# A nanobody against phosphoribosyl-AMP cyclohydrolase

Near the end of a helix in phosphoribosyl-AMP cyclohydrolase sits a lysine that the starting nanobody approaches with all three of its binding loops. CDR1 hydrogen-bonds to its backbone, CDR2 lies against it, and CDR3 pairs with its charge.

Target sequence: MIDLDTLKYENGLILAVVQDQKSREVLMCAYMNREALEKTVKTGIAHFWSRSRKQLWKKGETSGHLQKVKEIRIDCDMDSVLLLVEQVGGACHMGYRSCFYRNLKGEVVGEKVFEPKDVY

Starting nanobody: DVQLVESGGGLVQAGGSLRLSCAASGFTLSDYNMYWGRQAPGKGREWVSGIYSLFDAIAYASSVKGRFTISRDNAKNTLYLQMNNLKPEDTALYYCVKELRKGKYDYYDPDDNVYWGQGTQVTVSS

That lysine is the target's Lys42, with residues numbered sequentially along each chain rather than by an antibody scheme. Every structure here, and every gain, loss or tie, is computed rather than measured. Each mutant is built on the working design, the best nanobody up to that point.

## 1. Tyr52 to Arg and Glu99 to Ser

Tyr52, in CDR2, hydrogen-bonds to the target's Glu38 and lies across Glu38, Val41 and Lys42, while Glu99, in CDR3, forms a salt bridge with that lysine. Benchmarked against the working design, the double mutant ranks far lower for predicted binding.

It has no reliable pose, so I cannot describe new contacts. Adding a positive charge near Lys42 while removing an acidic partner is plausibly unfavorable, but the two mutations cannot be judged separately.

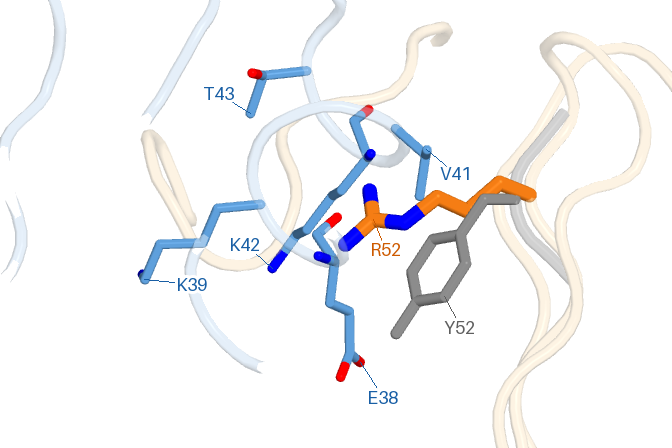
Tyr52 to Arg laid onto the earlier pose, with the old side chain gray, the new one orange, and target residues including Glu38, Val41 and Lys42 blue. Here and below, any dashes link polar atoms that lie close in one sampled model; the text follows the consensus of the predictions, so the two can differ.

## 2. Ala59 to Arg

Ala59, in CDR2, just grazes the target's Leu4, Asp5 and Arg34. From what the model says, arginine here likely diminishes binding a great deal.

No convincing complex emerges. I suspect there is too little room for so long a side chain, which would also bring its charge close to the target's Arg34.

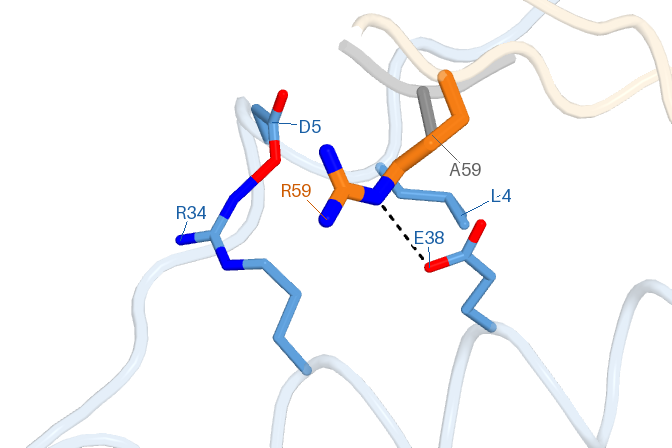
Ala59 to Arg beside the target's Leu4, Asp5, Arg34 and Glu38.

## 3. Tyr107 to His

Tyr107, in CDR3, rests against the target's Leu66. The way I read the prediction, histidine is more or less a non-event for binding, and the working design keeps its tyrosine.

His107 still leans on Leu66, and its backbone hydrogen-bonds to the target's Lys58. A smaller aromatic ring seems able to do the job in this pose.

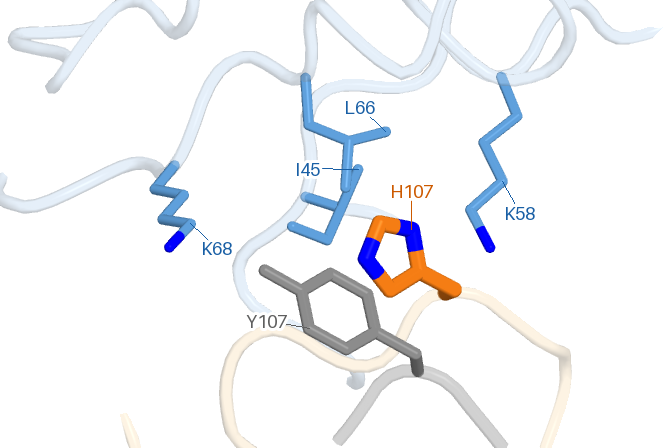
Tyr107 to His with the target's Ile45, Lys58, Leu66 and Lys68.

## 4. Pro110 to Asp

Pro110, also in CDR3, makes no lasting contact with the target. Applied to the working design, aspartate is predicted to favor binding, and it is carried forward.

Asp110 has no steady partner either, so direct contacts do not explain the gain. Releasing the proline's backbone constraint may let the loop settle differently, and a negative charge may suit the nearby target lysines.

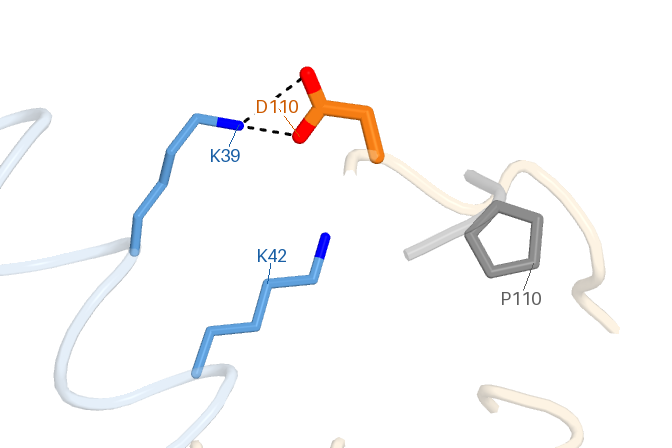
Pro110 to Asp near the target's Lys39 and Lys42, with the old binder laid onto the new pose.

## 5. Leu54 to Lys

Leu54, in CDR2, brushes the target's Val41, Thr43 and Gly44. Put simply, lysine is expected to make this nanobody stick more tightly, and it joins the working design.

Lys54 makes no persistent contact in this model. Perhaps a polar side chain suits the rim of the interface better than a poorly buried leucine, but that is a guess.

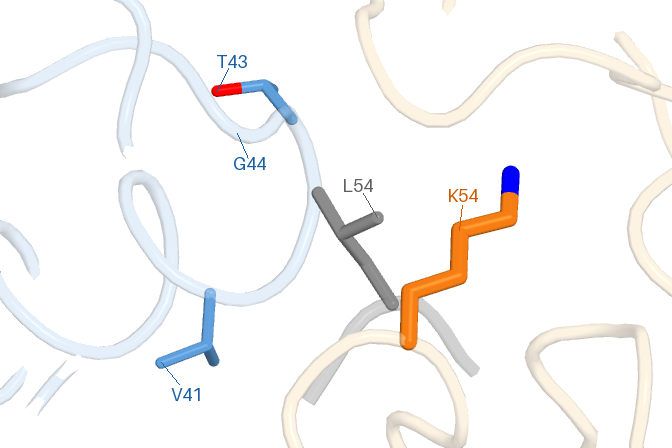
Leu54 to Lys beside the target's Val41, Thr43 and Gly44.

## 6. Tyr107 to Glu

Tyr107 now lies against the target's Ile45 and Leu66, hydrogen-bonds to Lys68, and uses its backbone to bond to Lys58. The computed verdict on glutamate is a loss.

Glu107 holds on to nothing, despite the lysines in that region. Since histidine is tolerated, I infer that a ring to pack with matters more here than a complementary charge.

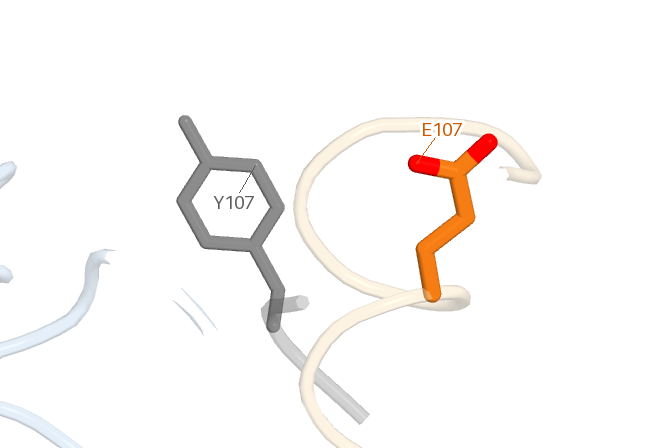
Tyr107 to Glu, with the old binder laid onto the new pose and no target residue close enough to draw.

## 7. Ser53 to Ala and Asp109 to Ser

Ser53, in CDR2, has no regular target partner, whereas Asp109, in CDR3, forms a salt bridge with the target's Lys39. Set against the working design, this mutant ranks higher for predicted binding, and both mutations are kept.

Ala53 stays out of contact, and the backbone of Ser109 hydrogen-bonds to the target's Lys58. Elsewhere, the binder's Lys54 meets the target's Gly44, Phe55 reaches the target's Glu71, and Glu99 recovers a salt bridge to Lys42 that had lapsed. The binder's Phe55 and Tyr105 both leave Gly44, and Tyr105 also leaves the target's Ile45. The gain may reflect this wider resettling, and this mutant alone cannot assign it to either mutation.

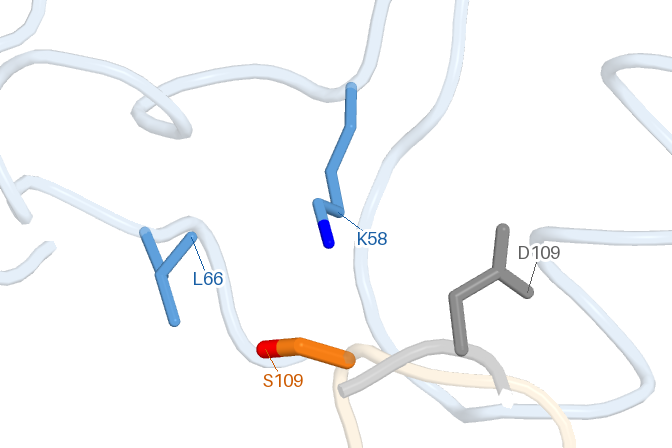
Asp109 to Ser near the target's Lys58 and Leu66, with the old binder laid onto the new pose.

## 8. Phe55 to Pro

Phe55, in CDR2, sits in a largely hydrophobic patch formed by the target's Val41, Val69, Glu71 and Ile72. According to the model, proline likely weakens binding severely.

The mutant cannot be placed with confidence. Proline removes the aromatic surface and restricts the backbone right beside the stretch that pairs with the target's N-terminus, and either effect could be responsible.

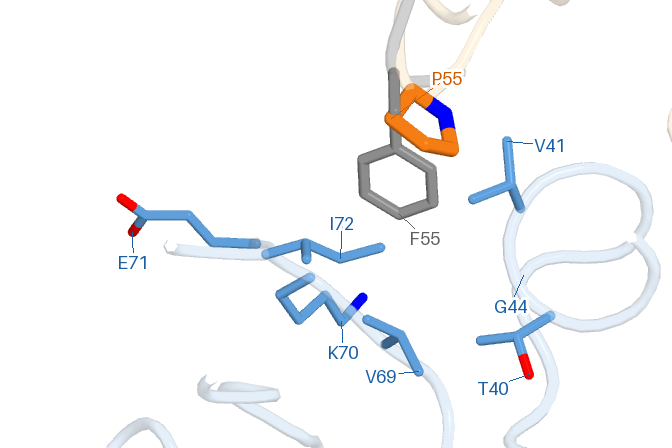
Phe55 to Pro laid onto the earlier pose, among target residues including Val41, Val69, Glu71 and Ile72.

## 9. Asp106 to Gly and Asp110 to Met

In CDR3, Asp106 only skims the target's Thr43, and Asp110 has no steady contact. As I see it, the pair is a large predicted loss for binding.

Gly106 grazes the target's Ile45, and Met110 finds no partner. The binder's Tyr107 loses its packing against the target's Gly44, Ile45 and Lys68, although Tyr105 picks up Lys68. A more flexible loop, or the loss of negative charge facing a lysine-rich surface, could account for this.

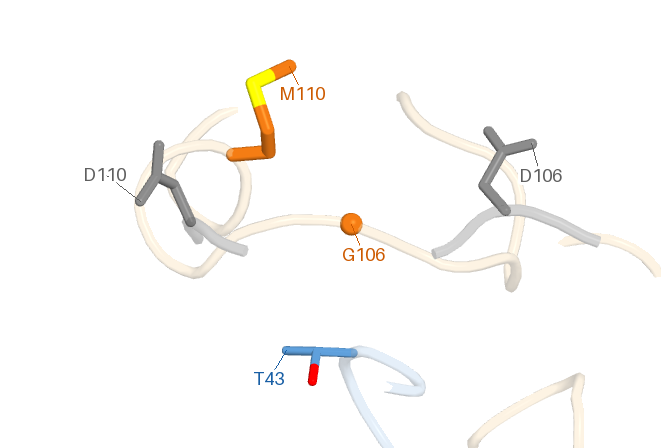
Asp106 to Gly and Asp110 to Met with the target's Thr43, the old binder laid onto the new pose.

## 10. Tyr35 to Asp

Tyr35, in CDR1, makes only glancing contact with the target's Lys42. Introduced into the working design, aspartate strongly disfavors modelled binding.

Asp35 forms no salt bridge or other steady contact. Meanwhile, the binder's Tyr107 comes off the target's Val69, and Tyr108 loses its hydrogen bonds to the target backbone at Lys42 and Thr43. My inference is that the Tyr35 ring props CDR3 in position.

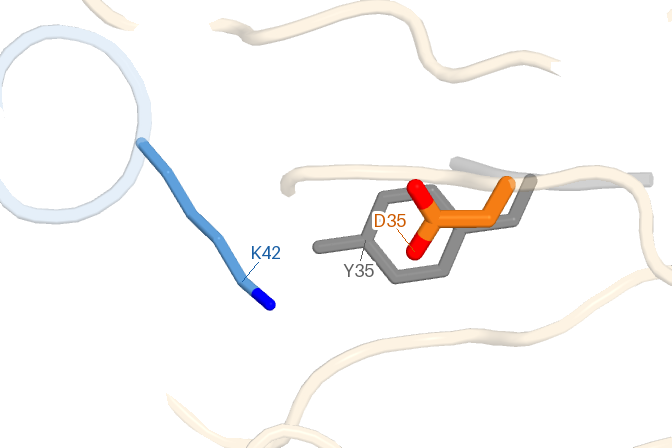
Tyr35 to Asp beside the target's Lys42.

## 11. Ser109 to Asp

This mutation restores the starting residue where Ser109 bonds through its backbone to the target's Lys58. In plain terms, the nanobody is predicted to stick about as before, so serine stays.

Asp109 forms a salt bridge with Lys58, and neighboring Asp110 packs and pairs with the target's Lys42, for no net benefit. Because position 109 can be reverted without evident cost, Ala53 becomes the likelier source of the gain in mutant 7, perhaps through the shape of CDR2.

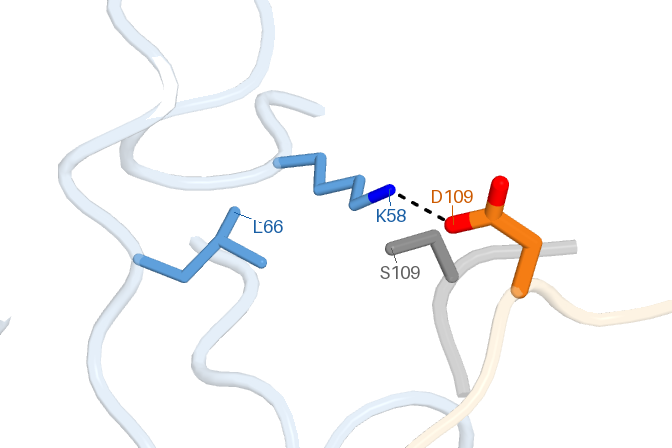
Ser109 to Asp with the target's Lys58 and Leu66.

## 12. Asp56 to Gly and Tyr108 to Asp

Asp56, in CDR2, touches the target's Met1 and pairs backbone to backbone with Ile2. Tyr108, in CDR3, covers the target's Lys42 and Thr43 and hydrogen-bonds to the backbone of each. The calculation's verdict is a heavy loss.

Gly56 scarcely reaches Met1 and Ile2, and Asp108 trades the helix end for a salt bridge with the target's Lys58. The binder's Phe55 regains the target's Gly44. These additions apparently cannot replace the lost packing and backbone bonds, though I cannot say which mutation costs more.

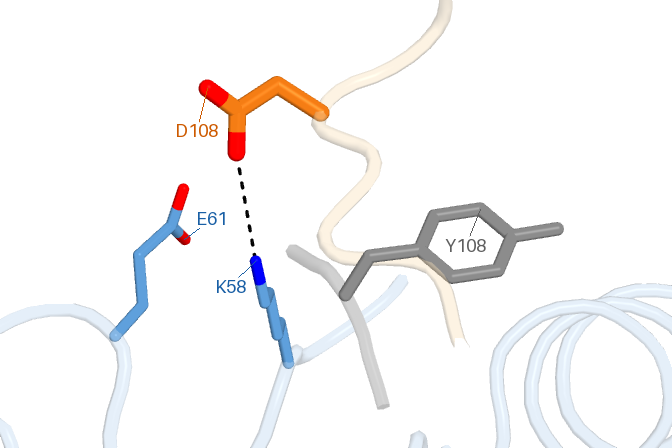
Tyr108 to Asp near the target's Lys58 and Glu61, with the old binder laid onto the new pose.

## 13. Asp112 to Glu

Asp112, in CDR3, has no sustained contact with the target. Compared with the working design, the glutamate mutant ranks about equally for predicted binding and is not adopted.

Glu112 is likewise unengaged. Keeping the charge and adding a methylene away from the target probably changes little.

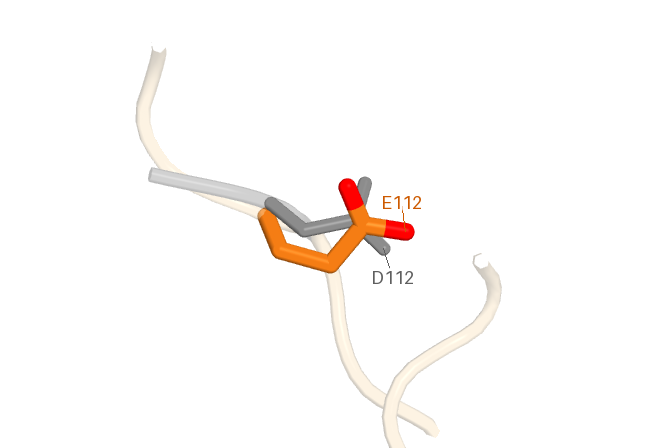
Asp112 to Glu, with no target residue close enough to draw.

## 14. Tyr107 to Met

By now Tyr107 nestles among the target's Gly44, Ile45, Lys68 and Val69, and hydrogen-bonds to the Val69 backbone. The model says that methionine likely diminishes binding sharply.

Met107 keeps only a faint contact with Lys68. The binder's Lys54 leaves Gly44, and Glu99 and Tyr108 lose their salt bridge and hydrogen bond to the target's Lys42, while Asp110 gains a bridge to the target's Lys58. Hydrophobicity alone seems insufficient: histidine, glutamate and methionine together suggest a need for a flat, polar ring, although histidine was tested in an earlier pose.

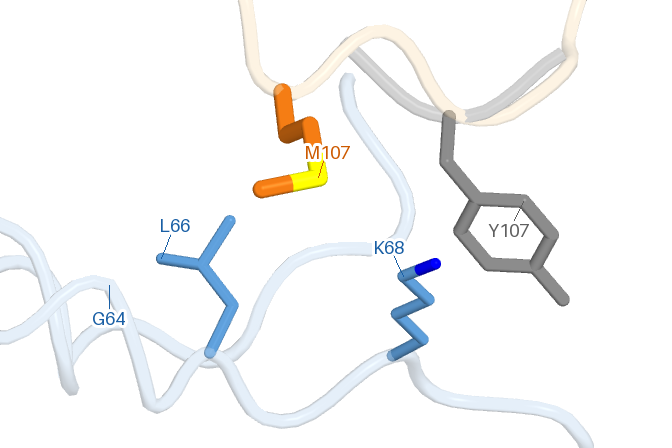
Tyr107 to Met near the target's Gly64, Leu66 and Lys68, with the old binder laid onto the new pose.

## 15. Ala59 to Thr and Tyr108 to Met

Ala59 lightly touches the target's Leu4, Arg34 and Glu38, while Tyr108 holds the target's Lys42 and Thr43. To my eye, the prediction shows a major loss for binding.

Thr59 settles against Leu4, and the binder's Lys65 gains a salt bridge with the target's Asp3. Met108, however, retains only the backbone pairing with Thr43. The binder's Asn33 loses its bond to Lys42, and Tyr107 its packing on the target's Val69. I suspect the missing ring, but Tyr108 is not changed alone here or in mutant 12.

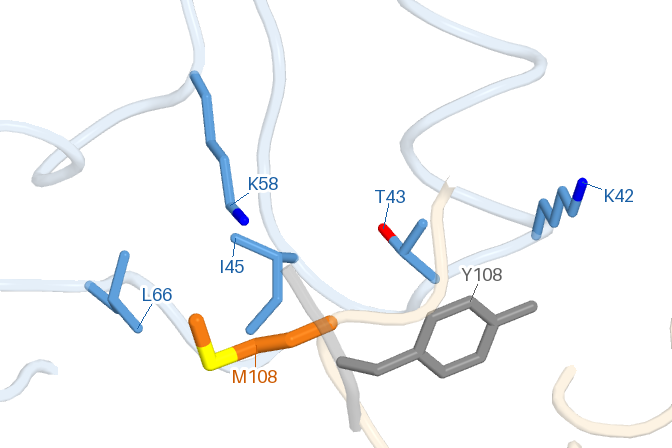
Tyr108 to Met among target residues including Lys42, Thr43 and Ile45.

## 16. Asn33 to Tyr and Phe55 to Ile

Asn33, in CDR1, hydrogen-bonds to the backbone of the target's Lys42, and Phe55 occupies the patch around the target's Val41 and Ile72. Applied together to the working design, these mutations are computed to disfavor binding greatly.

There is no trustworthy pose to inspect. Tyrosine may crowd the helix end, and branched isoleucine may cover the patch less well than a flat ring.

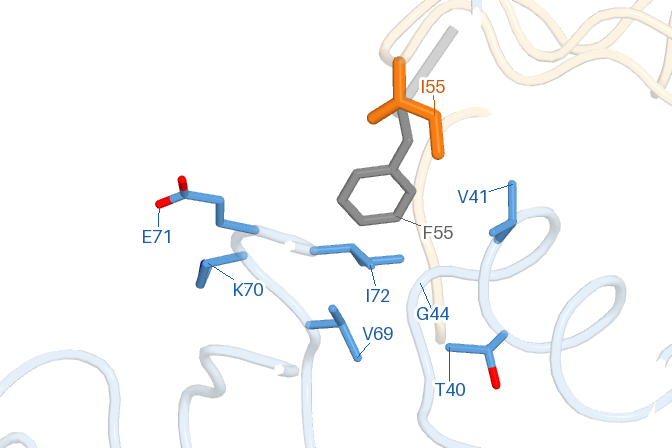
Phe55 to Ile laid onto the earlier pose, among target residues including Val41, Val69, Glu71 and Ile72.

## 17. Asn33 to Tyr

Here Phe55 stays, and only Asn33, with its bond to the target's Lys42 backbone, changes. Simply put, the nanobody is predicted to stick far less tightly.

Again no dependable pose appears, probably because tyrosine is too long to replace a short amide at such close range. This mutation is enough to produce a loss like that of mutant 16, which leaves the effect of Ile55 unknown.

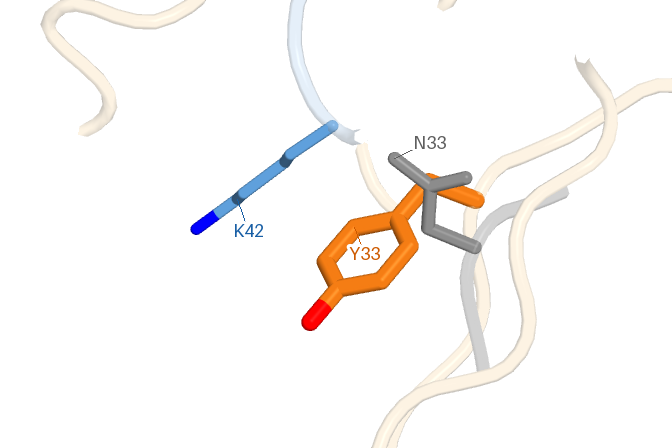
Asn33 to Tyr beside the target's Lys42.

## 18. Tyr52 to Asp and Ile58 to Arg

Tyr52 lies along the target helix and hydrogen-bonds to its Glu38. Ile58, also in CDR2, rests on the target's Met1 and Asp3 and pairs with the backbone of Ile2 and Leu4. The predicted verdict is a large loss.

The model cannot settle on a complex. Aspartate could repel Glu38 while giving up the ring's packing, and arginine could disturb the strand-like pairing, but neither is tested alone.

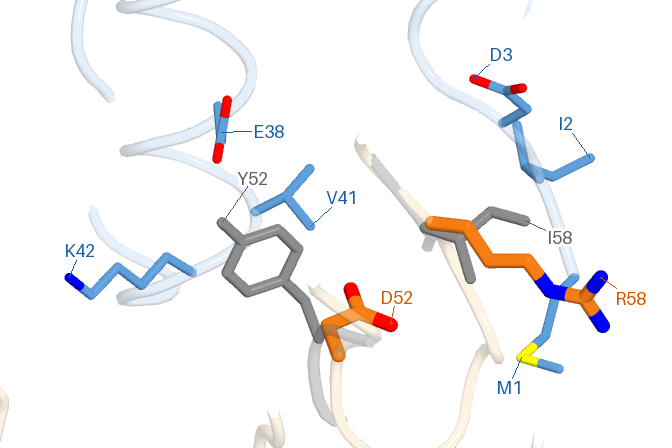
Tyr52 to Asp and Ile58 to Arg laid onto the earlier pose, with the target's Met1, Ile2, Asp3, Glu38, Val41 and Lys42.

## The final design and what the target wants

The best design is mutant 7, which carries Ser53 to Ala, Leu54 to Lys, Asp109 to Ser and Pro110 to Asp. It ranks far above the start for predicted binding, and its interface is modelled with confidence.

Final nanobody: DVQLVESGGGLVQAGGSLRLSCAASGFTLSDYNMYWGRQAPGKGREWVSGIYAKFDAIAYASSVKGRFTISRDNAKNTLYLQMNNLKPEDTALYYCVKELRKGKYDYYSDDDNVYWGQGTQVTVSS

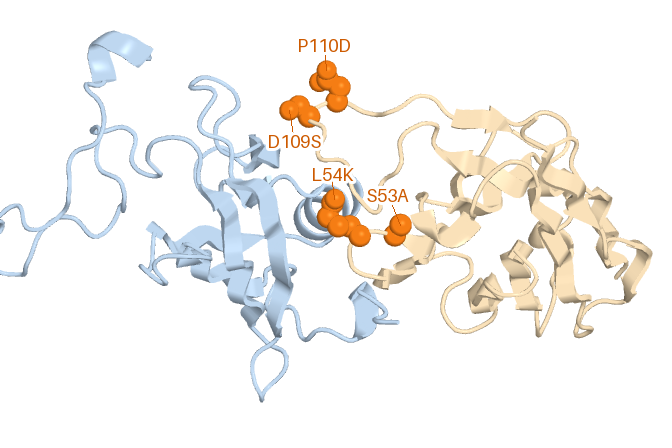
The whole final complex, with the target pale blue, the binder pale orange, and side chains that differ from the start as orange spheres.

The predictions favor a CDR2 that pairs with the target's N-terminus through the backbones of Asp56 and Ile58, lays aromatic Tyr52 along the helix, and sets Phe55 against the target's Val41, Val69 and Ile72. In CDR3, they favor rings that both pack and hydrogen-bond: Tyr107 by the target's Val69, and Tyr108 over its Lys42 and Thr43. Lys42 is also held by the binder's compact amide Asn33 and acidic Glu99, while Asp111 pairs with the target's Lys39.

The predicted gains come from the edges of this core, at binder positions 54, 110 and probably 53, so those are the places to explore. The predictions argue against bulky residues at 33 and 59, proline at 55, and removing the interface rings or the apparently supporting Tyr35. They also give no reason to trade packing or backbone hydrogen bonds for an extra salt bridge.